Antibody substitutions against a thioesterase from Thermoprotei

The target is a thioesterase from Thermoprotei, possibly a single domain of it: MAMPFEARYRVYWHHTDGAGIAHFSRILAIVEQAEEDFYASKGLLHVHGRLPRREVYASFLYPLRRGDEVLVRIWADEVRRRAVRYRFEILNLTAGRKAAEGHVVAVCVDSEGGELKAVECPQEFVEAWKEA

The starting antibody Fv has heavy (H:) and light (L:) chains, each numbered sequentially, while target residues take no prefix: VH: QVQLQQSRAELARPGASVKMSCKASGYTITSYFMQWVKQRPGQALEWIGYIFPSLGYTKNNQKFKDKATLTADKSSSTAYMQLSSLTSDDSAVYYCARDDEGFDYWGQGTTLTVSS VL: DIVLTQSPAILSVTPGDSVSLSCRASQSVDVFLHWYQQRSHESPRLLITYDVMLASGIPSRFSGNGSGTDFTLNINSVETEDFGMYFCQQSNNLPWTFGGGTKLEIK

Folding the sequences together gives this model.
Amino acid sequence: MAMPFEARYRVYWHHTDGAGIAHFSRILAIVEQAEEDFYASKGLLHVHGRLPRREVYASFLYPLRRGDEVLVRIWADEVRRRAVRYRFEILNLTAGRKAAEGHVVAVCVDSEGGELKAVECPQEFVEAWKEA
Amino acid sequence: QVQLQQSRAELARPGASVKMSCKASGYTITSYFMQWVKQRPGQALEWIGYIFPSLGYTKNNQKFKDKATLTADKSSSTAYMQLSSLTSDDSAVYYCARDDEGFDYWGQGTTLTVSS
Amino acid sequence: DIVLTQSPAILSVTPGDSVSLSCRASQSVDVFLHWYQQRSHESPRLLITYDVMLASGIPSRFSGNGSGTDFTLNINSVETEDFGMYFCQQSNNLPWTFGGGTKLEIK
């Protein structure tokens, strides 16, 4: 049984607008931060910079305010030959509410070429996501 | 089928402590906040606090910070609330509730009677 | 703490009537307002979440509207099973608070 990757963060001023509420683009950046931390935990940081996003779906359910503590959970929804679709949840621990949920599709591409082309995902990348 | 089964009614004397339980079934308790609510007869519901069982993260209504201690045991899928230094004002029905964009499933309630 | 004031305290109606229950907040709670039903000797039951979203399994005769400080729960064509207490609850600011309730009773 796969266990979600979890990471805790705090919402800082730079995530927020003039009303002190995180902008949706900054909320998505928090999801990417959790993804990067996941790769770091698996020794896979080298793949992070060449994973174009094919799809992002997000439902924004409750605000994230400056100073809030959050838990981001990510886990594999589907691991494909050339891509991963992972789901995420953001829990606002300070307010006791789920703040956001959705999924991301990231595509494995040739990181060495001048032309981006979908390729088979590295074995270690696939194995890491199957564990999550 | 989501169910929250709470422990049986409690009778206690002033100054004592009680620990009541809320056993979850039909869902994964580590994925949701669990809420605790007090209801005295004929009075409004009062929010006590919540726990996120995966982390043991809790937050209490300031009114209850020295009264209620919230814990959970992930292996038994059970949340607990301990009430300390009981007084007659603590006599009430206590509910646990799952939080999924609202308190969507409630336990049946545990009645606490504090009498001298 | 945000105070939620429900009115009327008691609403007497005949089955088939349509009714509106009011919940007013002492300050804005945006759309973070929920409605619960509690029948005699039962646990509360979620009807409406986030102002307007009908909870799973709740009949469509229930609906919510409003925002900010003034909220309404509507029951279109009251059925005999609808009699009981109705509470609003806000989740905009901790501590979370409930209204004092409206009792819906048979005339």

All structures and binding outcomes here come from computation, and none is measured.

What does tryptophan in place of H:Phe33, in CDR-H1, do to the starting sequence? It is predicted to weaken binding greatly. Phenylalanine lies against Leu91, Leu93, Gly96 and Arg97, and tryptophan keeps all of these while adding Asn92. The contacts do not explain the loss, though the larger ring may fit poorly. The starting sequence remains the parent sequence.

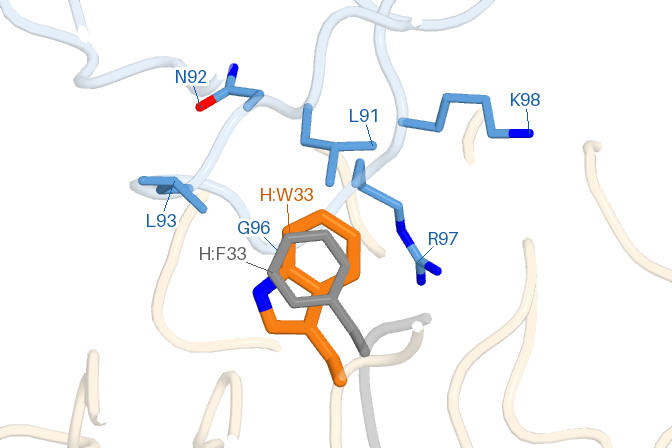
Tryptophan in place of H:Phe33 beside Leu91, Leu93, Gly96 and Arg97, with the old side chain gray, the new one orange and target residues blue. Only one of the repeated predictions is pictured each time, with dashes for its possible hydrogen bonds; the description keeps to bonds found in a majority of the models.

How does glutamate in place of H:Gly102, in CDR-H3, fare? This substitution is predicted to weaken binding sharply and is dropped. Glycine only grazes Arg97, whereas glutamate forms a salt bridge with it, but neighboring H:Glu101 loses its contact with Leu61. The loop may need glycine's flexibility, or may be strained by another acid among several.

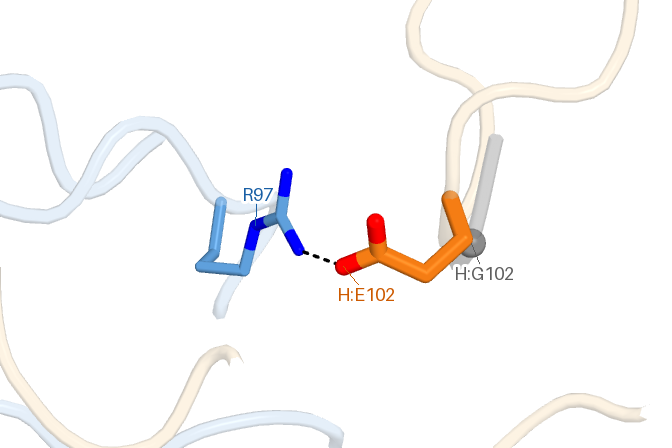
Glutamate in place of H:Gly102, with Arg97.

What follows from arginine in place of H:Tyr50, in CDR-H2? Binding is predicted to weaken greatly, so tyrosine stays. It rests on Ala95 and Gly96 and hydrogen bonds to the backbone of Leu93, Thr94 and Gly96. Arginine cannot be placed reliably, so its contacts are unknown. A flexible, charged chain is plausibly a poor substitute for a flat ring against this loop.

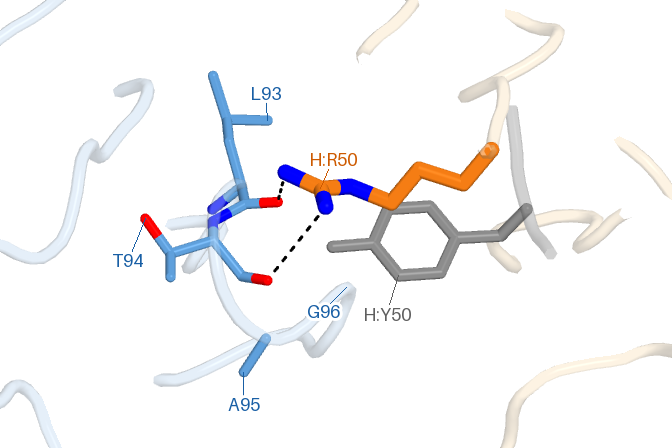
Arginine in place of H:Tyr50, with the target stretch from Leu93 to Gly96.

Does glutamate in place of H:Ser31, in CDR-H1, make a difference? Predicted binding is essentially unchanged, and the parent sequence stands. Both side chains merely brush Arg73, so the opposite charges never pair into a salt bridge.

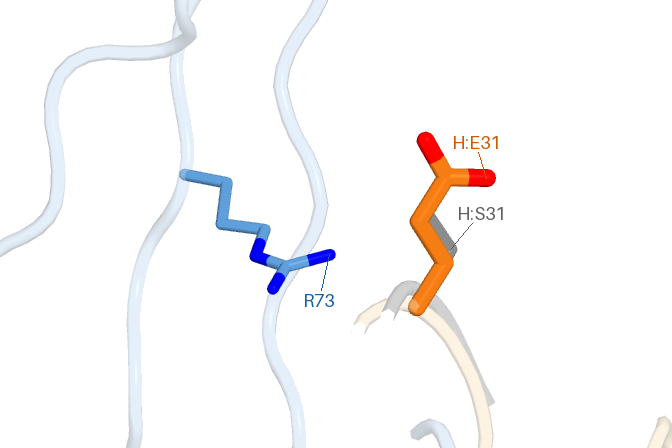
Glutamate in place of H:Ser31, with Arg73.

And histidine in place of H:Ser31? It too is predicted to leave binding about level, and serine is kept. Histidine settles against Arg73 more fully than serine does, yet gains nothing, suggesting that this position contributes little.

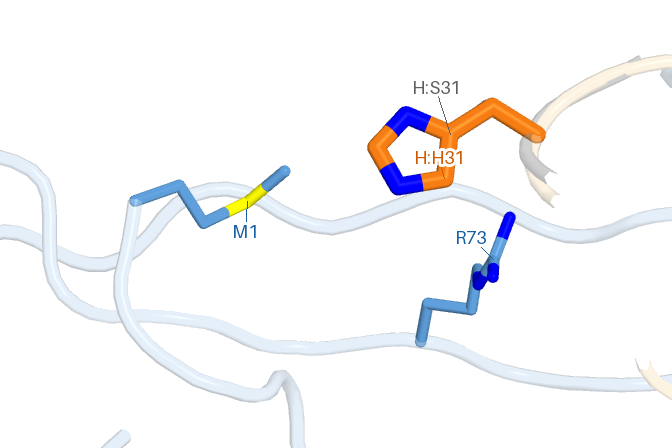
Histidine in place of H:Ser31, with Met1 and Arg73.

What happens with phenylalanine in place of L:Trp96, in CDR-L3? The design is predicted to strengthen binding and becomes the parent sequence. Tryptophan presses on Ala95 and Arg97, while phenylalanine only skims those residues and Gly96. Lighter contact does not itself explain a gain, but the smaller ring may let the target loop sit more comfortably.

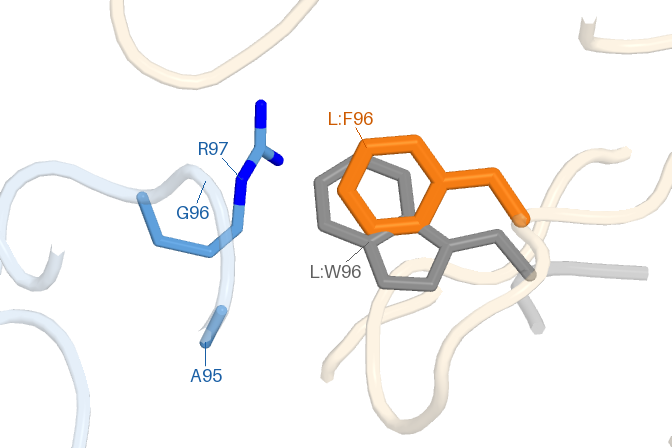
Phenylalanine in place of L:Trp96, with Ala95, Gly96 and Arg97.

How does the parent sequence respond to glutamate in place of L:Asn93, also in CDR-L3? Predicted binding hardly moves, and the substitution is not kept. Asparagine has no consistent contact with the target and glutamate just reaches Tyr62, so this side chain probably faces mostly solvent.

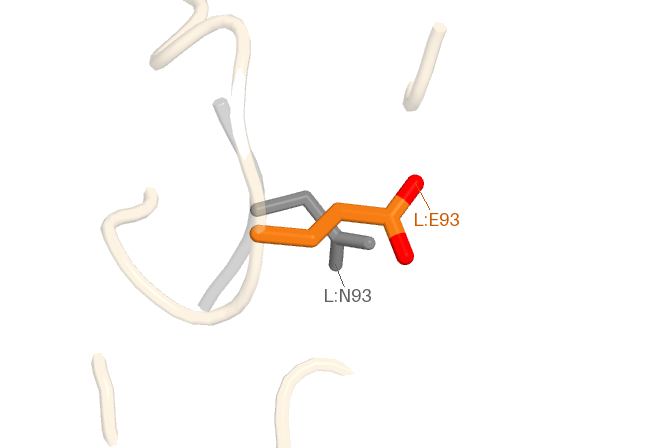
Glutamate in place of L:Asn93, with no target residue near enough to be drawn.

What about aspartate in place of L:Ser91, in the same loop? It is predicted to weaken binding, and serine remains. Both residues lie against Arg97 and hydrogen bond to Tyr62 through their backbone. Aspartate adds a salt bridge to Arg97, and H:Lys59 gains a hydrogen bond to the Thr94 backbone. Since H:Asp99 already pairs with Arg97, a second acid may cost more to bury than it returns.

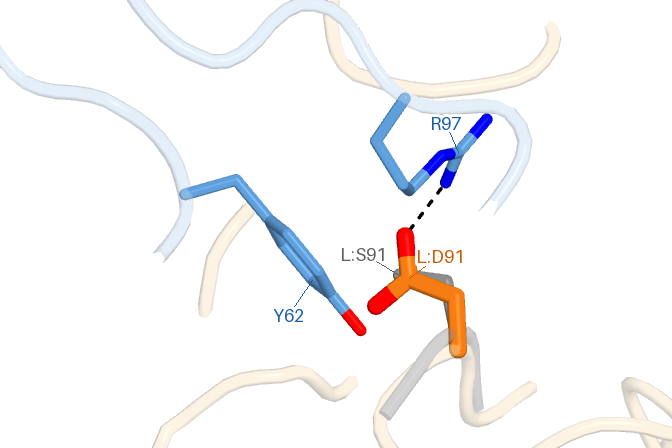
Aspartate in place of L:Ser91, with Tyr62 and Arg97.

What is the effect of phenylalanine in place of H:Tyr50? Binding is predicted to stay much the same, and the parent sequence keeps tyrosine. Removing the hydroxyl costs the hydrogen bonds to the target backbone and the Ala95 contact, leaving the ring on Gly96. Together with the arginine design, this suggests that the ring matters more than the hydrogen bonds.

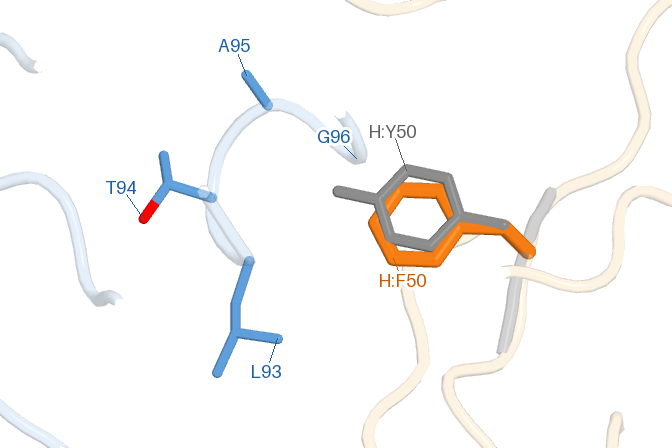
Phenylalanine in place of H:Tyr50, with Leu93, Thr94, Ala95 and Gly96.

How does histidine in place of H:Leu55, in CDR-H2, compare? This design is predicted to weaken binding and is set aside. Leucine contacts Arg8, Leu71 and Leu93. Histidine keeps Arg8 and Leu71, and trades Leu93 for contact and a hydrogen bond with Glu6, while H:Tyr57 loses its hydrogen bond to Glu69. A bulky, polar ring may be ill suited to the nonpolar surface around Leu71.

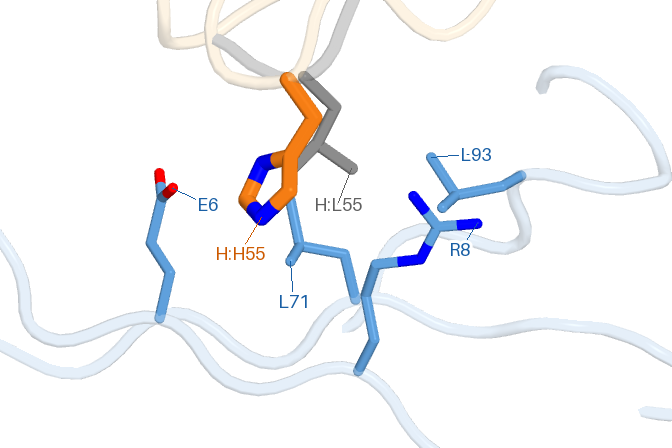
Histidine in place of H:Leu55, with Glu6, Arg8, Leu71 and Leu93.

Does tyrosine in place of L:Phe32, in CDR-L1, change anything? No real shift in binding is predicted, so phenylalanine stays. Either ring rests against Tyr62 and Pro63, and the added hydroxyl finds no partner on the target.

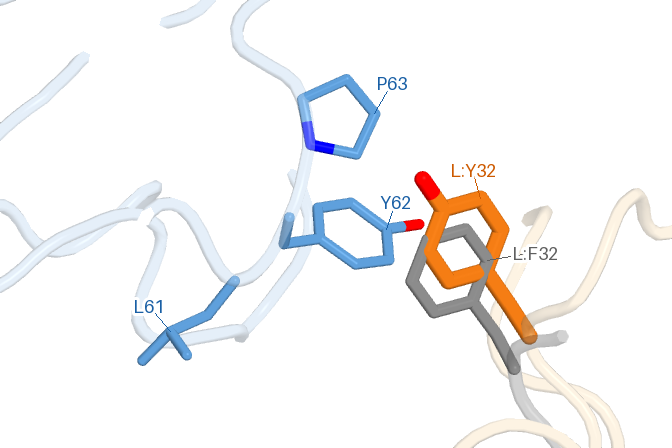
Tyrosine in place of L:Phe32, with Leu61, Tyr62 and Pro63.

What comes of methionine in place of H:Phe103, in CDR-H3? Predicted binding holds steady, and the parent sequence is unchanged. Phenylalanine makes only glancing contact with Arg97 and methionine has no lasting contact at all, so there seems to be little to lose here.

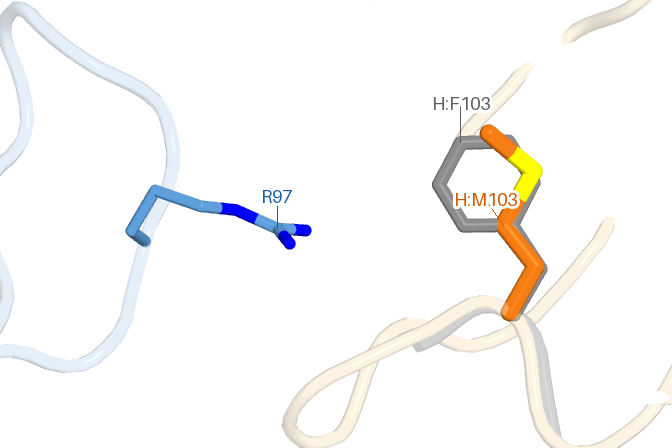
Methionine in place of H:Phe103, with Arg97.

Where does methionine in place of H:Tyr57, in CDR-H2, lead? It is predicted to weaken binding by a wide margin and is discarded. Tyrosine lies on Leu93 and hydrogen bonds to Glu69, and methionine keeps only the Leu93 contact. The loss could reflect the missing hydrogen bond or the missing rigid ring, which this design cannot separate.

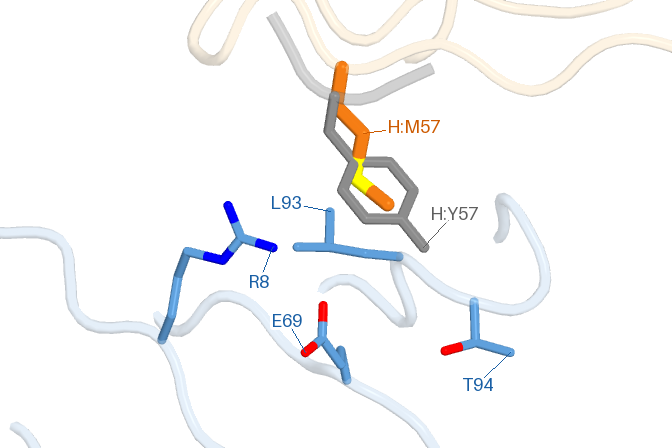
Methionine in place of H:Tyr57, with Arg8, Glu69, Leu93 and Thr94.

What does valine in place of H:Leu55 do? Valine is predicted to strengthen binding, and it joins L:Phe96 in the parent sequence. Of leucine's partners, Arg8, Leu71 and Leu93, it keeps only Leu71. Elsewhere H:Glu101 leaves Leu61, L:Phe32 leaves Pro63, and H:Tyr57 loses its hydrogen bond to Glu69. These losses do not account for the gain, though a compact nonpolar side chain may seat the loop better than leucine or histidine. The Glu69 bond now looks dispensable, which points to the ring as the important part of H:Tyr57.

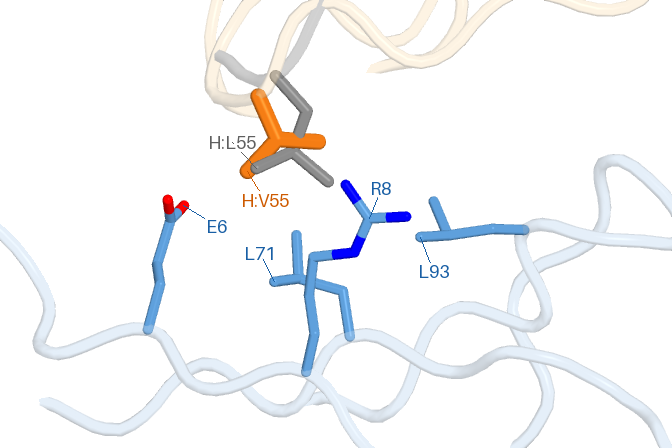
Valine in place of H:Leu55, with Glu6, Arg8, Leu71 and Leu93.

How does histidine in place of H:Asp99, in CDR-H3, turn out? Binding is predicted to weaken, and aspartate is retained. Its salt bridge with Arg97 gives way to a hydrogen bond from histidine to the Gly96 backbone. Arg97 picks up contact with L:Phe32 and hydrogen bonds with L:Tyr50 and the L:Ser91 backbone, but these neutral partners apparently cannot replace the charge pair.

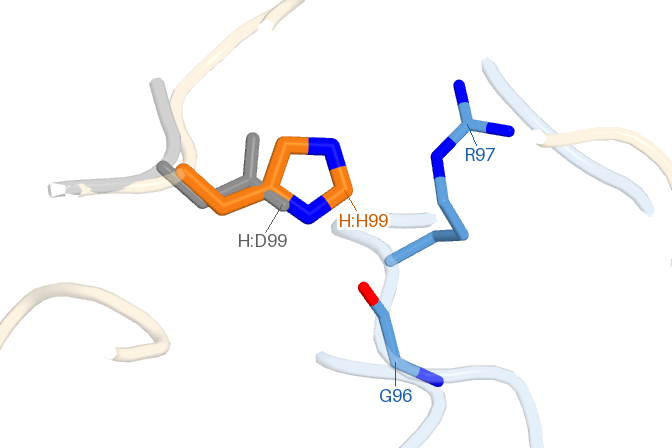
Histidine in place of H:Asp99, with Gly96 and Arg97.

What results from valine in place of H:Phe52, in CDR-H2? The substitution is predicted to weaken binding and is not carried forward. Phenylalanine spans Leu71, Arg73, Leu91 and Leu93, whereas valine reaches only Leu93. H:Phe33 also loses Leu93, and H:Tyr50 loses Ala95. H:Asp100 gains a salt bridge with Lys98, and L:Leu94 and L:Phe96 settle against Ala95 and Gly96 respectively, but this seemingly fails to offset uncovering the leucine patch.

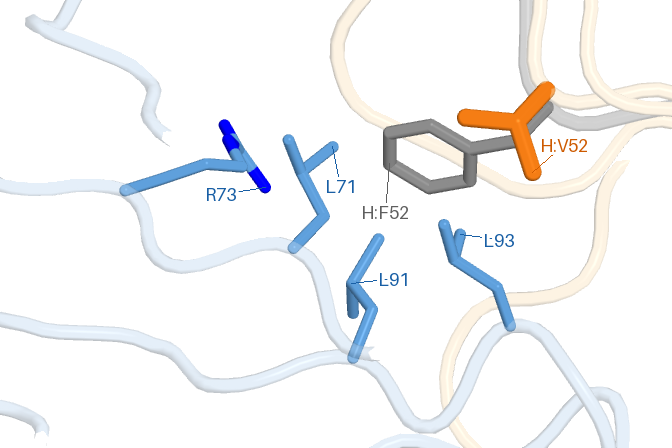
Valine in place of H:Phe52, with Leu71, Arg73, Leu91 and Leu93.

The best design overall carries phenylalanine in place of L:Trp96 and valine in place of H:Leu55. Together they are predicted to strengthen binding greatly over the start, and the interface is modelled with confidence. Its sequence is: VH: QVQLQQSRAELARPGASVKMSCKASGYTITSYFMQWVKQRPGQALEWIGYIFPSVGYTKNNQKFKDKATLTADKSSSTAYMQLSSLTSDDSAVYYCARDDEGFDYWGQGTTLTVSS VL: DIVLTQSPAILSVTPGDSVSLSCRASQSVDVFLHWYQQRSHESPRLLITYDVMLASGIPSRFSGNGSGTDFTLNINSVETEDFGMYFCQQSNNLPFTFGGGTKLEIK

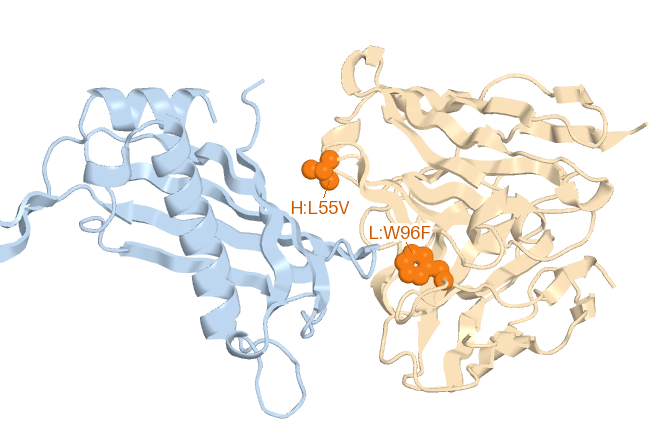
The final complex, with the target pale blue, the binder pale orange and the side chains that differ from the start as orange spheres.

What does this target want from a binder? The predictions favor aromatic cover for the patch formed by strand residues Leu71 and Leu91 and the loop beginning at Leu93. That means phenylalanine at H:33 and H:52, tyrosine or phenylalanine at H:50, and tyrosine at H:57. Arg97 is best served by aspartate at H:99 and a small, neutral serine at L:91, while Tyr62 meets an aromatic ring at L:32 and the backbone of L:Asn92. Smaller nonpolar residues are favored at two sites, valine at H:55 and phenylalanine at L:96, whereas H:31, H:103 and L:93 appear indifferent to the substitutions tried.

The predictions argue against enlarging H:Phe33, giving up the rings at H:50, H:52 or H:57, putting histidine at H:55 or H:99, and adding acids around Arg97 at H:102 or L:91. On this surface, fit appears to matter more than added contacts.